# Fitting a helical minibinder to a ribbon-helix-helix protein

How does a small protein cover a long surface where oily side chains lie among charged ones? Burying nonpolar groups is generally rewarding, while stripping water from a charge is costly unless a partner compensates. This site, on a ribbon-helix-helix domain-containing protein from Campylobacterota, poses that problem across both helices and strands.

Target sequence: MDLIISIKGVRIKAKRLDNEFYEFIKEDLAKSGVDFNRDNSVEAIFTAYLRLAAKVHDYDKEIENIINEIES

Starting binder: MSSSSSSSSSRRRRRRERILRMRRAYKAVLEQFAEVFVIFLEDDDGDDDDDEDDEEIARELIRLMLELFEESYEMMKIF

Structure prediction before any mutation:
Amino acid sequence: MDLIISIKGVRIKAKRLDNEFYEFIKEDLAKSGVDFNRDNSVEAIFTAYLRLAAKVHDYDKEIENIINEIES
Amino acid sequence: MSSSSSSSSSRRRRRRERILRMRRAYKAVLEQFAEVFVIFLEDDDGDDDDDEDDEEIARELIRLMLELFEESYEMMKIF
Repeated sequence: MDLIISIKGVRIKAKRLDNEFYEFIKEDLAKSGVDFNRDNSVEAIFTAYLRLAAKVHDYDKEIENIINEIES
Repeated sequence: MSSSSSSSSSRRRRRRERILRMRRAYKAVLEQFAEVFVIFLEDDDGDDDDDEDDEEIARELIRLMLELFEESYEMMKIF
């Protein structure tokens, strides 16, 4: 699957995405306000980044817990 | 069966190393994205069309975001 995102008139294509991964990305970006049929603002991309960073931060906390359990 | 304790210790170490590597990778990607994004914002000040730097910067942002998605996807498999 190929994902196309347009930002400030620049069209970017992500090639050869696995179907499940493609759907995962599309659903998450849509929640951040990214529109795959329109040109997106820098603000929409930043919102997507912040949302993803928050998710990864939550995972980081869980990773820390797992590491502590392994080491004790 | 008797040698499994040595295998078990080795597996636990490899799992820990994999987890730590994933944590390091996504933190590096987060930092890189922020750095590139600041450059993109600075370029937004004036001319917003016909700039090769804009295309290259936007391409880099998407690449980094895809890397972050990939790391997030792999982390989901752990939990």

All structures and binding outcomes here are predictions, with no experimental measurement behind them.

The binder has 79 residues and meets the target with two helices. Each mutant is made from the running best, initially the starting binder, and compared with it.

## Phenylalanine 69 to glutamate

Changing phenylalanine 69 to glutamate leaves the modelled interaction about the same. From the binder's second helix, Phe69 touches target Phe21, Phe24, Ile25, Asp28, Leu29 and Leu52. Glutamate gives up Phe21 and Leu29 and brings a negative charge near Asp28. That looks costly, so the contacts do not explain the tolerance. Phenylalanine stays.

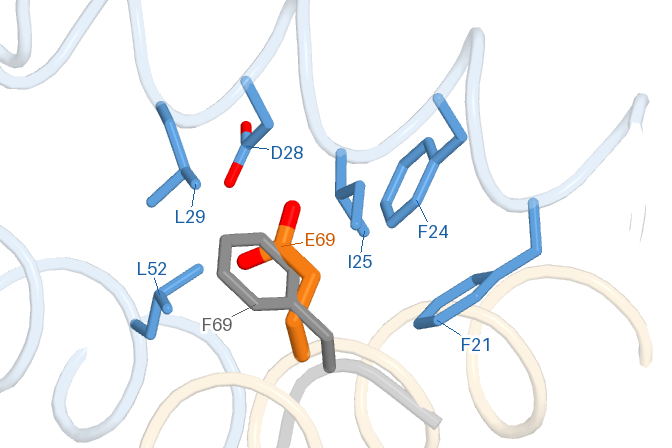
Binder phenylalanine 69 (gray) to glutamate (orange), with target Phe21, Phe24, Ile25, Asp28, Leu29 and Leu52 in blue. The close-ups each come from a single predicted structure, whose polar contacts are dashed; some don't hold up in repeat predictions, and the text doesn't count them.

## Lysine 27 to asparagine and phenylalanine 40 to valine

Together, lysine 27 to asparagine and phenylalanine 40 to valine are expected to hurt. In the binder's first helix, Lys27 forms a salt bridge with target Asp60, while Phe40 rests against target Ile7, Lys8 and Val42. The mutant cannot be placed reliably on the target. Removing the charge or shrinking the nonpolar side chain could be responsible, and neither change is kept.

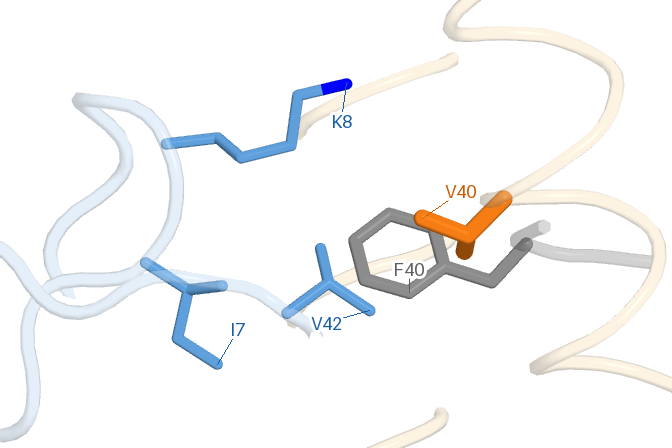
Binder phenylalanine 40 to valine, with target Ile7, Lys8 and Val42.

## Arginine 63 to glutamate

The calculation is indifferent to changing arginine 63 to glutamate. Neither side chain makes a lasting contact with the target from this second-helix position, which probably explains why reversing the charge matters little. The running best is unchanged.

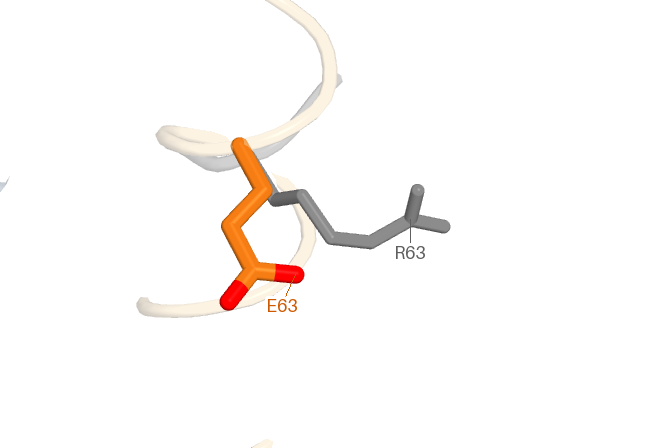
Binder arginine 63 to glutamate, with no target residue near enough to show.

## Leucine 30 to valine and tyrosine 73 to tryptophan

Combining leucine 30 to valine with tyrosine 73 to tryptophan is computed to be roughly neutral. The shorter valine retains packing and a backbone hydrogen bond with target Tyr49 but loses target Ala53. Tryptophan stays against target Phe21 and Phe24, and trades tyrosine's hydrogen bond to target Glu20 for packing. Enough nonpolar contact seems to survive, but the pair is not adopted.

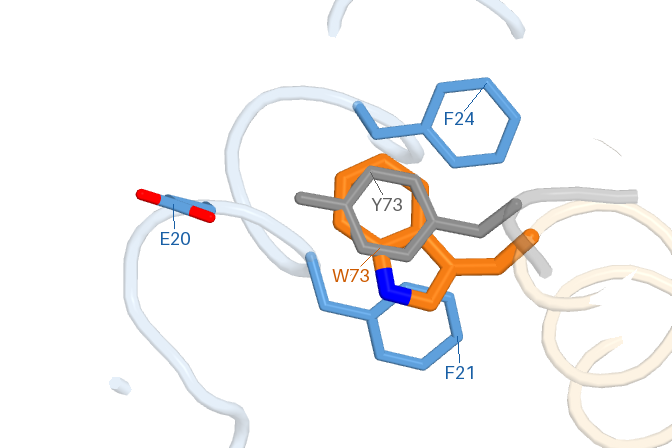
Binder tyrosine 73 to tryptophan, with target Glu20, Phe21 and Phe24.

## Isoleucine 62 to leucine

Changing isoleucine 62 to leucine makes little predicted difference. This second-helix residue faces the target's strands, where leucine keeps Ile12 and exchanges Ile7 for Lys13. An equally sized nonpolar group apparently serves despite its different branching. Isoleucine remains.

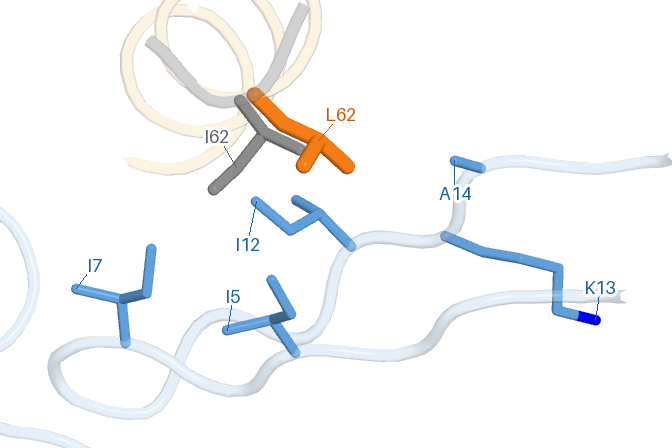
Binder isoleucine 62 to leucine, with target Ile5, Ile7, Ile12, Lys13 and Ala14.

## Arginine 16 to leucine

On changing arginine 16 to leucine, the modelled interaction gets much stronger. Arginine reaches from the first helix to form a salt bridge with target Glu71, whereas leucine settles against target Ile63, Ile66 and Ile67. Covering this oily patch is probably worth more than an ion pair that competes with water.

Nearby contacts shift too. Binder Leu20 moves from target Ile67 to Ile63, and binder Arg23 loses its salt bridge to target Glu64. Binder Tyr26 transfers its hydrogen bond from target Asp60 to the backbone of target Leu52. This mutant becomes the running best.

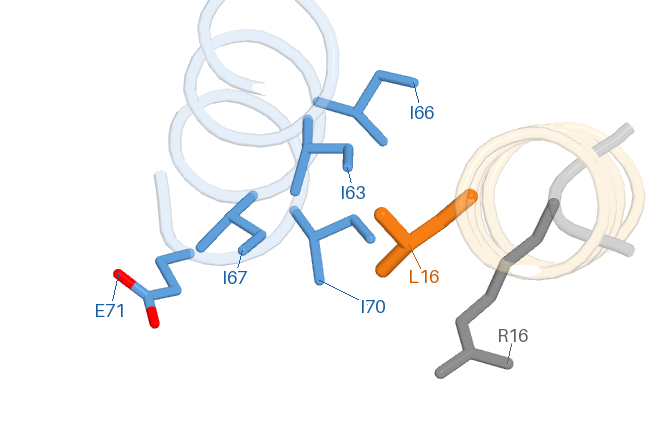
Binder arginine 16 to leucine, with target Ile63, Ile66, Ile67, Ile70 and Glu71.

## Serine 9 to leucine and serine 72 to glycine

The pairing of serine 9 to leucine with serine 72 to glycine is strongly disfavored by the calculation. Binder Ser9 has no consistent partner, and binder Ser72 only grazes target Phe24, Lys55 and Tyr59. No dependable arrangement emerges for the mutant, and such sparse contacts do not explain why. An exposed leucine or a helix-loosening glycine might contribute. The pair is dropped.

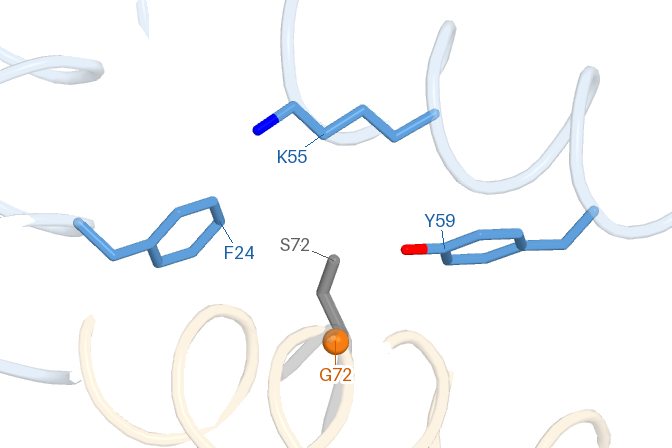
Binder serine 72 to glycine, with target Phe24, Lys55 and Tyr59.

## Methionine 65 to isoleucine

Changing methionine 65 to isoleucine is expected neither to help nor to hurt. Methionine touches target Ala48 from the second helix, while isoleucine meets target Ile45, Tyr49 and Leu52. Losses elsewhere, including binder Ile62 against target Ile5, may offset the new packing. Methionine stays.

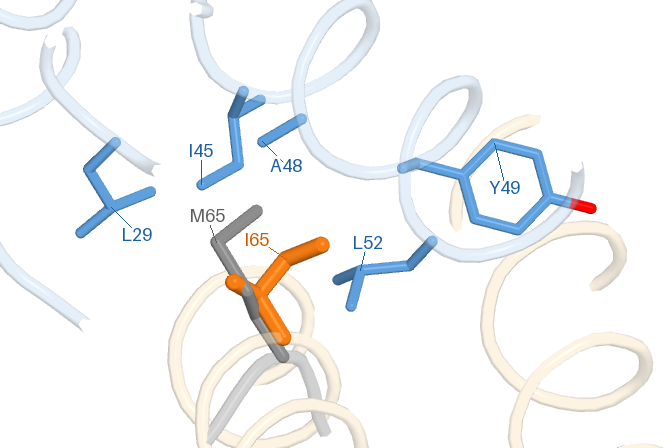
Binder methionine 65 to isoleucine, with target Leu29, Ile45, Ala48, Tyr49 and Leu52.

## Methionine 65 to isoleucine and tyrosine 73 to phenylalanine

Methionine 65 to isoleucine plus tyrosine 73 to phenylalanine is computed to be highly unfavorable. Isoleucine keeps target Ala48 and adds Tyr49, while phenylalanine keeps target Phe21 and Phe24 and adds Glu20. Since the isoleucine alone is neutral, suspicion falls on removing the tyrosine hydroxyl, or on the combination. Yet binder Tyr73 makes no hydrogen bond to the target in this running best, so the contacts leave the loss unexplained. Both changes are discarded.

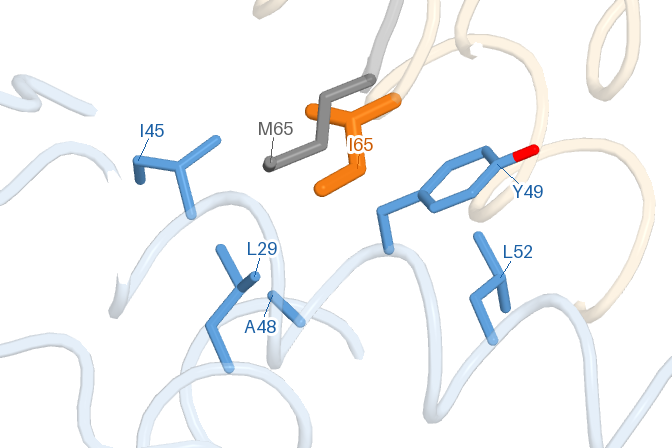
Binder methionine 65 to isoleucine in the double mutant, with target Leu29, Ile45, Ala48, Tyr49 and Leu52.

## Arginine 23 to phenylalanine and glutamate 70 to arginine

Arginine 23 to phenylalanine and glutamate 70 to arginine are jointly expected to help. Binder Arg23 lies against target Tyr59 and Ile63 and pairs with Asp60. Phenylalanine gives up the salt bridge but covers target Val56, Tyr59, Asp60 and Ile63. On the second helix, Arg70 leans on target Phe21, which glutamate only brushes.

Binder Leu16 also gains target Ile70, and binder Phe79 gains target Ile63 and Ile66. Broader nonpolar packing is a plausible cause, though neither change can be credited alone. Both enter the running best.

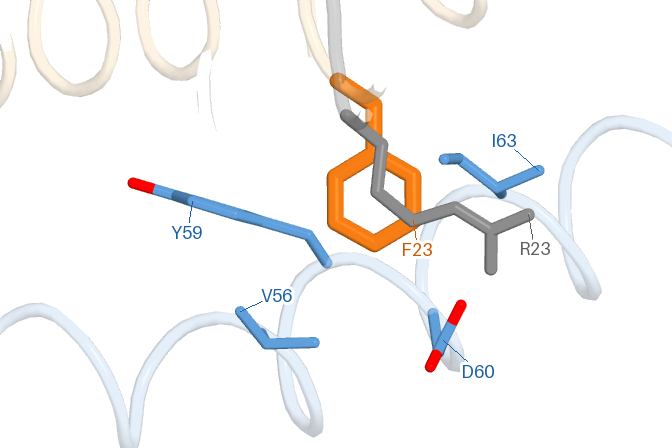
Binder arginine 23 to phenylalanine, with target Val56, Tyr59, Asp60 and Ile63.

## Isoleucine 62 to valine

The modelled interaction holds steady on changing isoleucine 62 to valine. One carbon smaller, valine retains target Ile12 but no longer reaches target Ile7, suggesting that this contact is dispensable here. The change is not carried forward.

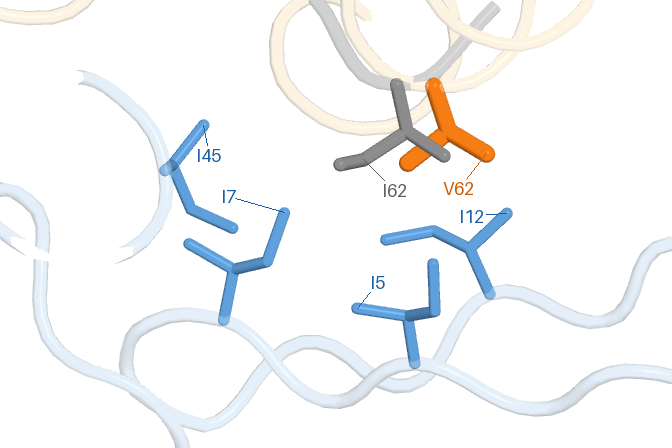
Binder isoleucine 62 to valine, with target Ile5, Ile7, Ile12 and Ile45.

## Lysine 27 to tyrosine and isoleucine 62 to valine

With lysine 27 to tyrosine and isoleucine 62 to valine, the modelled interaction gets much weaker. Valine again loses target Ile7, which is tolerated on its own, so tyrosine or the combination is the likely cause. Tyrosine touches target Val56 just as lysine does, but binder Leu30 loses target Leu52. The ring may disturb neighboring packing, although the contacts hardly account for so large an effect. The mutant is set aside.

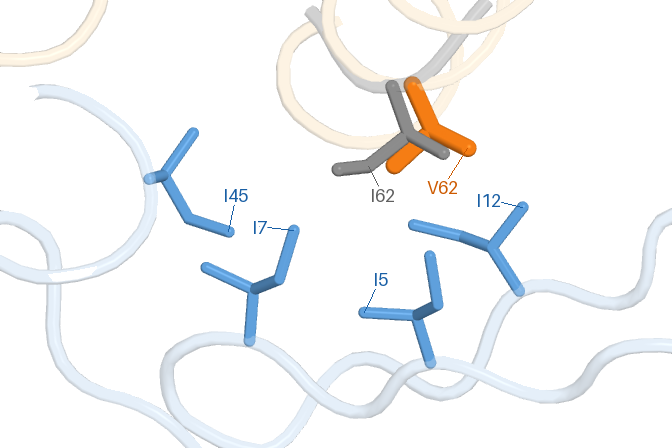
Binder isoleucine 62 to valine in the double mutant, with target Ile5, Ile7, Ile12 and Ile45.

## Phenylalanine 23 to leucine and arginine 59 to phenylalanine

The calculation disfavors phenylalanine 23 to leucine combined with arginine 59 to phenylalanine. Leucine holds only target Tyr59, releasing Val56, Asp60 and Ile63. At binder position 59, phenylalanine keeps target Ile12 but loses target Val10 and the hydrogen bond to the backbone of target Arg11. Either loss could matter, and neither change is kept.

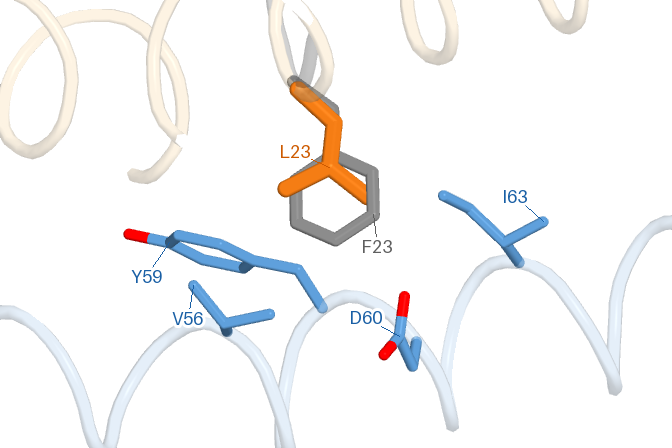
Binder phenylalanine 23 to leucine, with target Val56, Tyr59, Asp60 and Ile63.

## Arginine 13 to histidine and leucine 66 to valine

Arginine 13 to histidine with leucine 66 to valine has little computed effect. Both arginine and histidine merely skim target Ile70, while binder position 66 switches from target Ala14 to Phe21. This looks like an even trade of nonpolar contacts, and the running best stands.

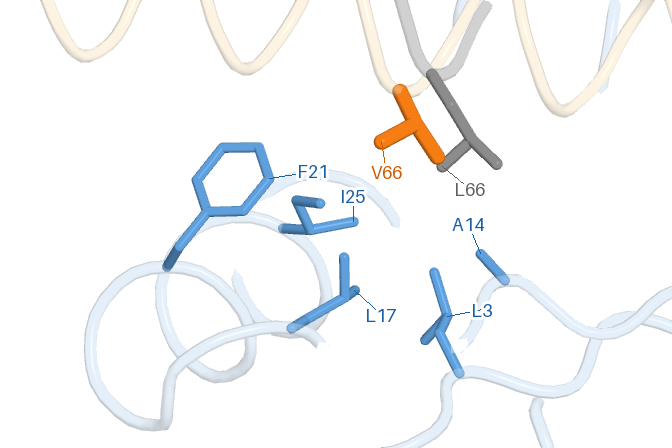
Binder leucine 66 to valine, with target Leu3, Ala14, Leu17, Phe21 and Ile25.

## Leucine 20 to glutamine

Predicted binding is about the same after changing leucine 20 to glutamine. Leucine sits against target Ile63, which the polar glutamine scarcely reaches. Neighbors such as binder Phe23 also cover that residue, perhaps making the leucine redundant. It is retained nonetheless.

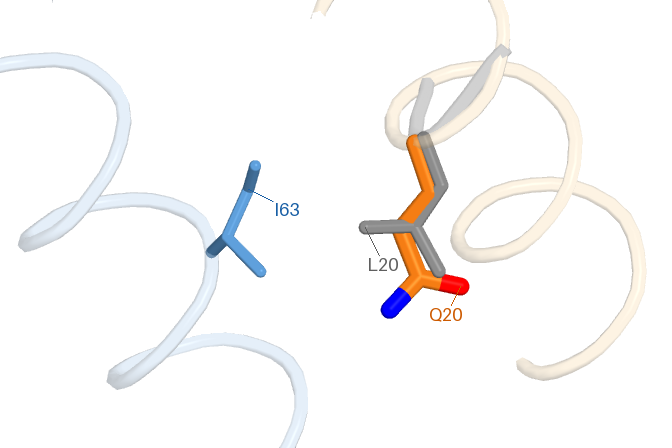
Binder leucine 20 to glutamine, with target Ile63.

## Lysine 27 to tyrosine and tyrosine 73 to phenylalanine

Lysine 27 to tyrosine alongside tyrosine 73 to phenylalanine is computed to be unfavorable. Binder position 27 still touches target Val56. Phenylalanine preserves the packing at binder position 73 but lacks the hydroxyl that bonds to target Glu20. Binder Leu30 also loses target Leu52, and binder Phe79 loses target Ile63 and Ile66. The missing bond and looser packing may both contribute, and the pair is not adopted.

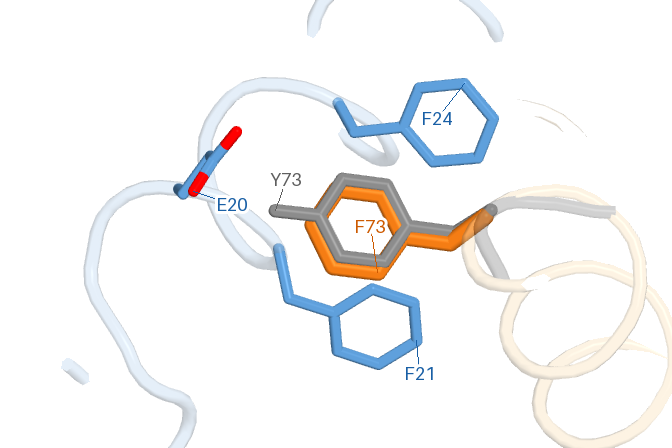
Binder tyrosine 73 to phenylalanine, with target Glu20, Phe21 and Phe24.

## Phenylalanine 79 to lysine

Changing phenylalanine 79 to lysine is expected to hurt badly. The binder's terminal ring nestles against target Tyr59, Glu62, Ile63 and Ile66, whereas lysine finds no stable contact, even with Glu62 available. The charged chain presumably prefers water to this largely nonpolar patch. Phenylalanine stays.

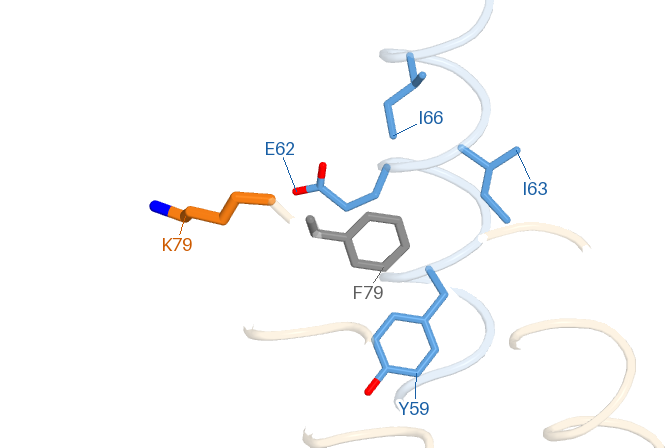
Binder phenylalanine 79 to lysine, with target Tyr59, Glu62, Ile63 and Ile66.

## Alanine 58 to isoleucine and serine 72 to glycine

Alanine 58 to isoleucine together with serine 72 to glycine is favored by the calculation. Alanine reaches only target Val10 from the second helix, while isoleucine also spans target Ile7 and Lys8. Glycine gives up the hydrogen bond that serine now makes to target Tyr59. Elsewhere, binder Ile62 gains target Ile45 and binder Met65 gains target Leu29, while some contacts lapse, including binder Phe40 against target Lys8.

Fuller coverage of the target's strands is a reasonable explanation, but neither change is tested alone. Both are carried forward.

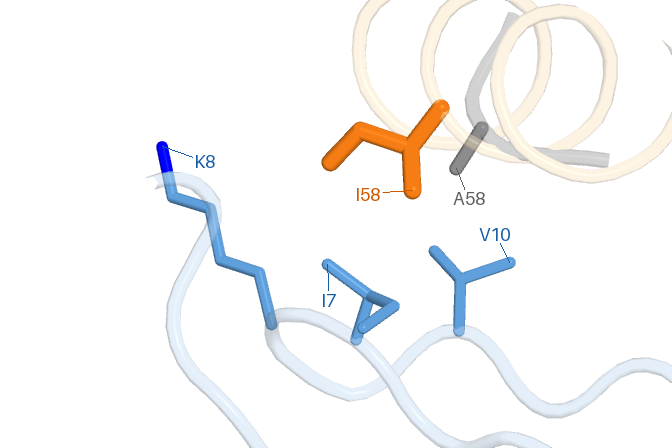
Binder alanine 58 to isoleucine, with target Ile7, Lys8 and Val10.

## What this target wants from a binder

The overall best design carries arginine 16 to leucine, arginine 23 to phenylalanine, alanine 58 to isoleucine, glutamate 70 to arginine and serine 72 to glycine. Its interface is confidently modelled, and its predicted interaction is much stronger than the starting binder's.

Final sequence: MSSSSSSSSSRRRRRLERILRMFRAYKAVLEQFAEVFVIFLEDDDGDDDDDEDDEEIIRELIRLMLELFREGYEMMKIF

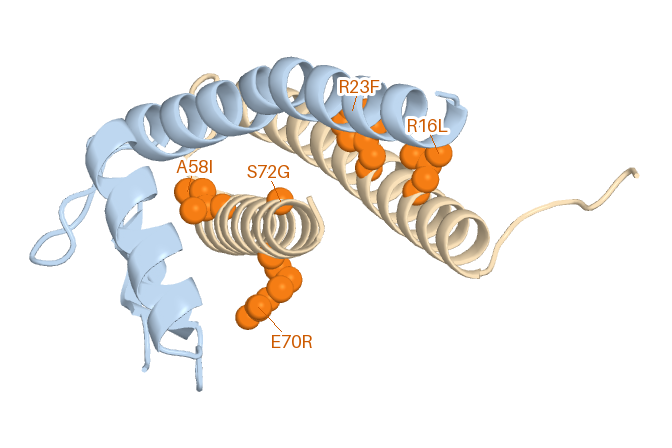
The final complex, with the target pale blue, the binder pale orange and side chains that differ from the start as orange spheres.

The predictions chiefly favor nonpolar cover for the target helix bearing Val56, Tyr59, Ile63, Ile66, Ile67 and Ile70, even at the expense of salt bridges. The clearest evidence supports leucine at binder position 16 and phenylalanine at 79. Paired changes also support phenylalanine at 23 with arginine at 70, and isoleucine at 58, facing the target's strands, with glycine at 72.

Among the binder's polar groups, the calculation favors keeping Lys27 and Tyr73, and possibly Arg59, though all of that evidence comes from double mutants. Binder positions 62 and 65 accept the similar nonpolar residues tried, while 20, 63 and even the well-packed 69 each tolerate a polar or charged replacement.

The predictions argue against lysine at binder position 79 and against returning arginine to 16. They also counsel caution with tyrosine at 27, phenylalanine at 73, smaller side chains at 23 or 40, and leucine at 9 combined with glycine at 72.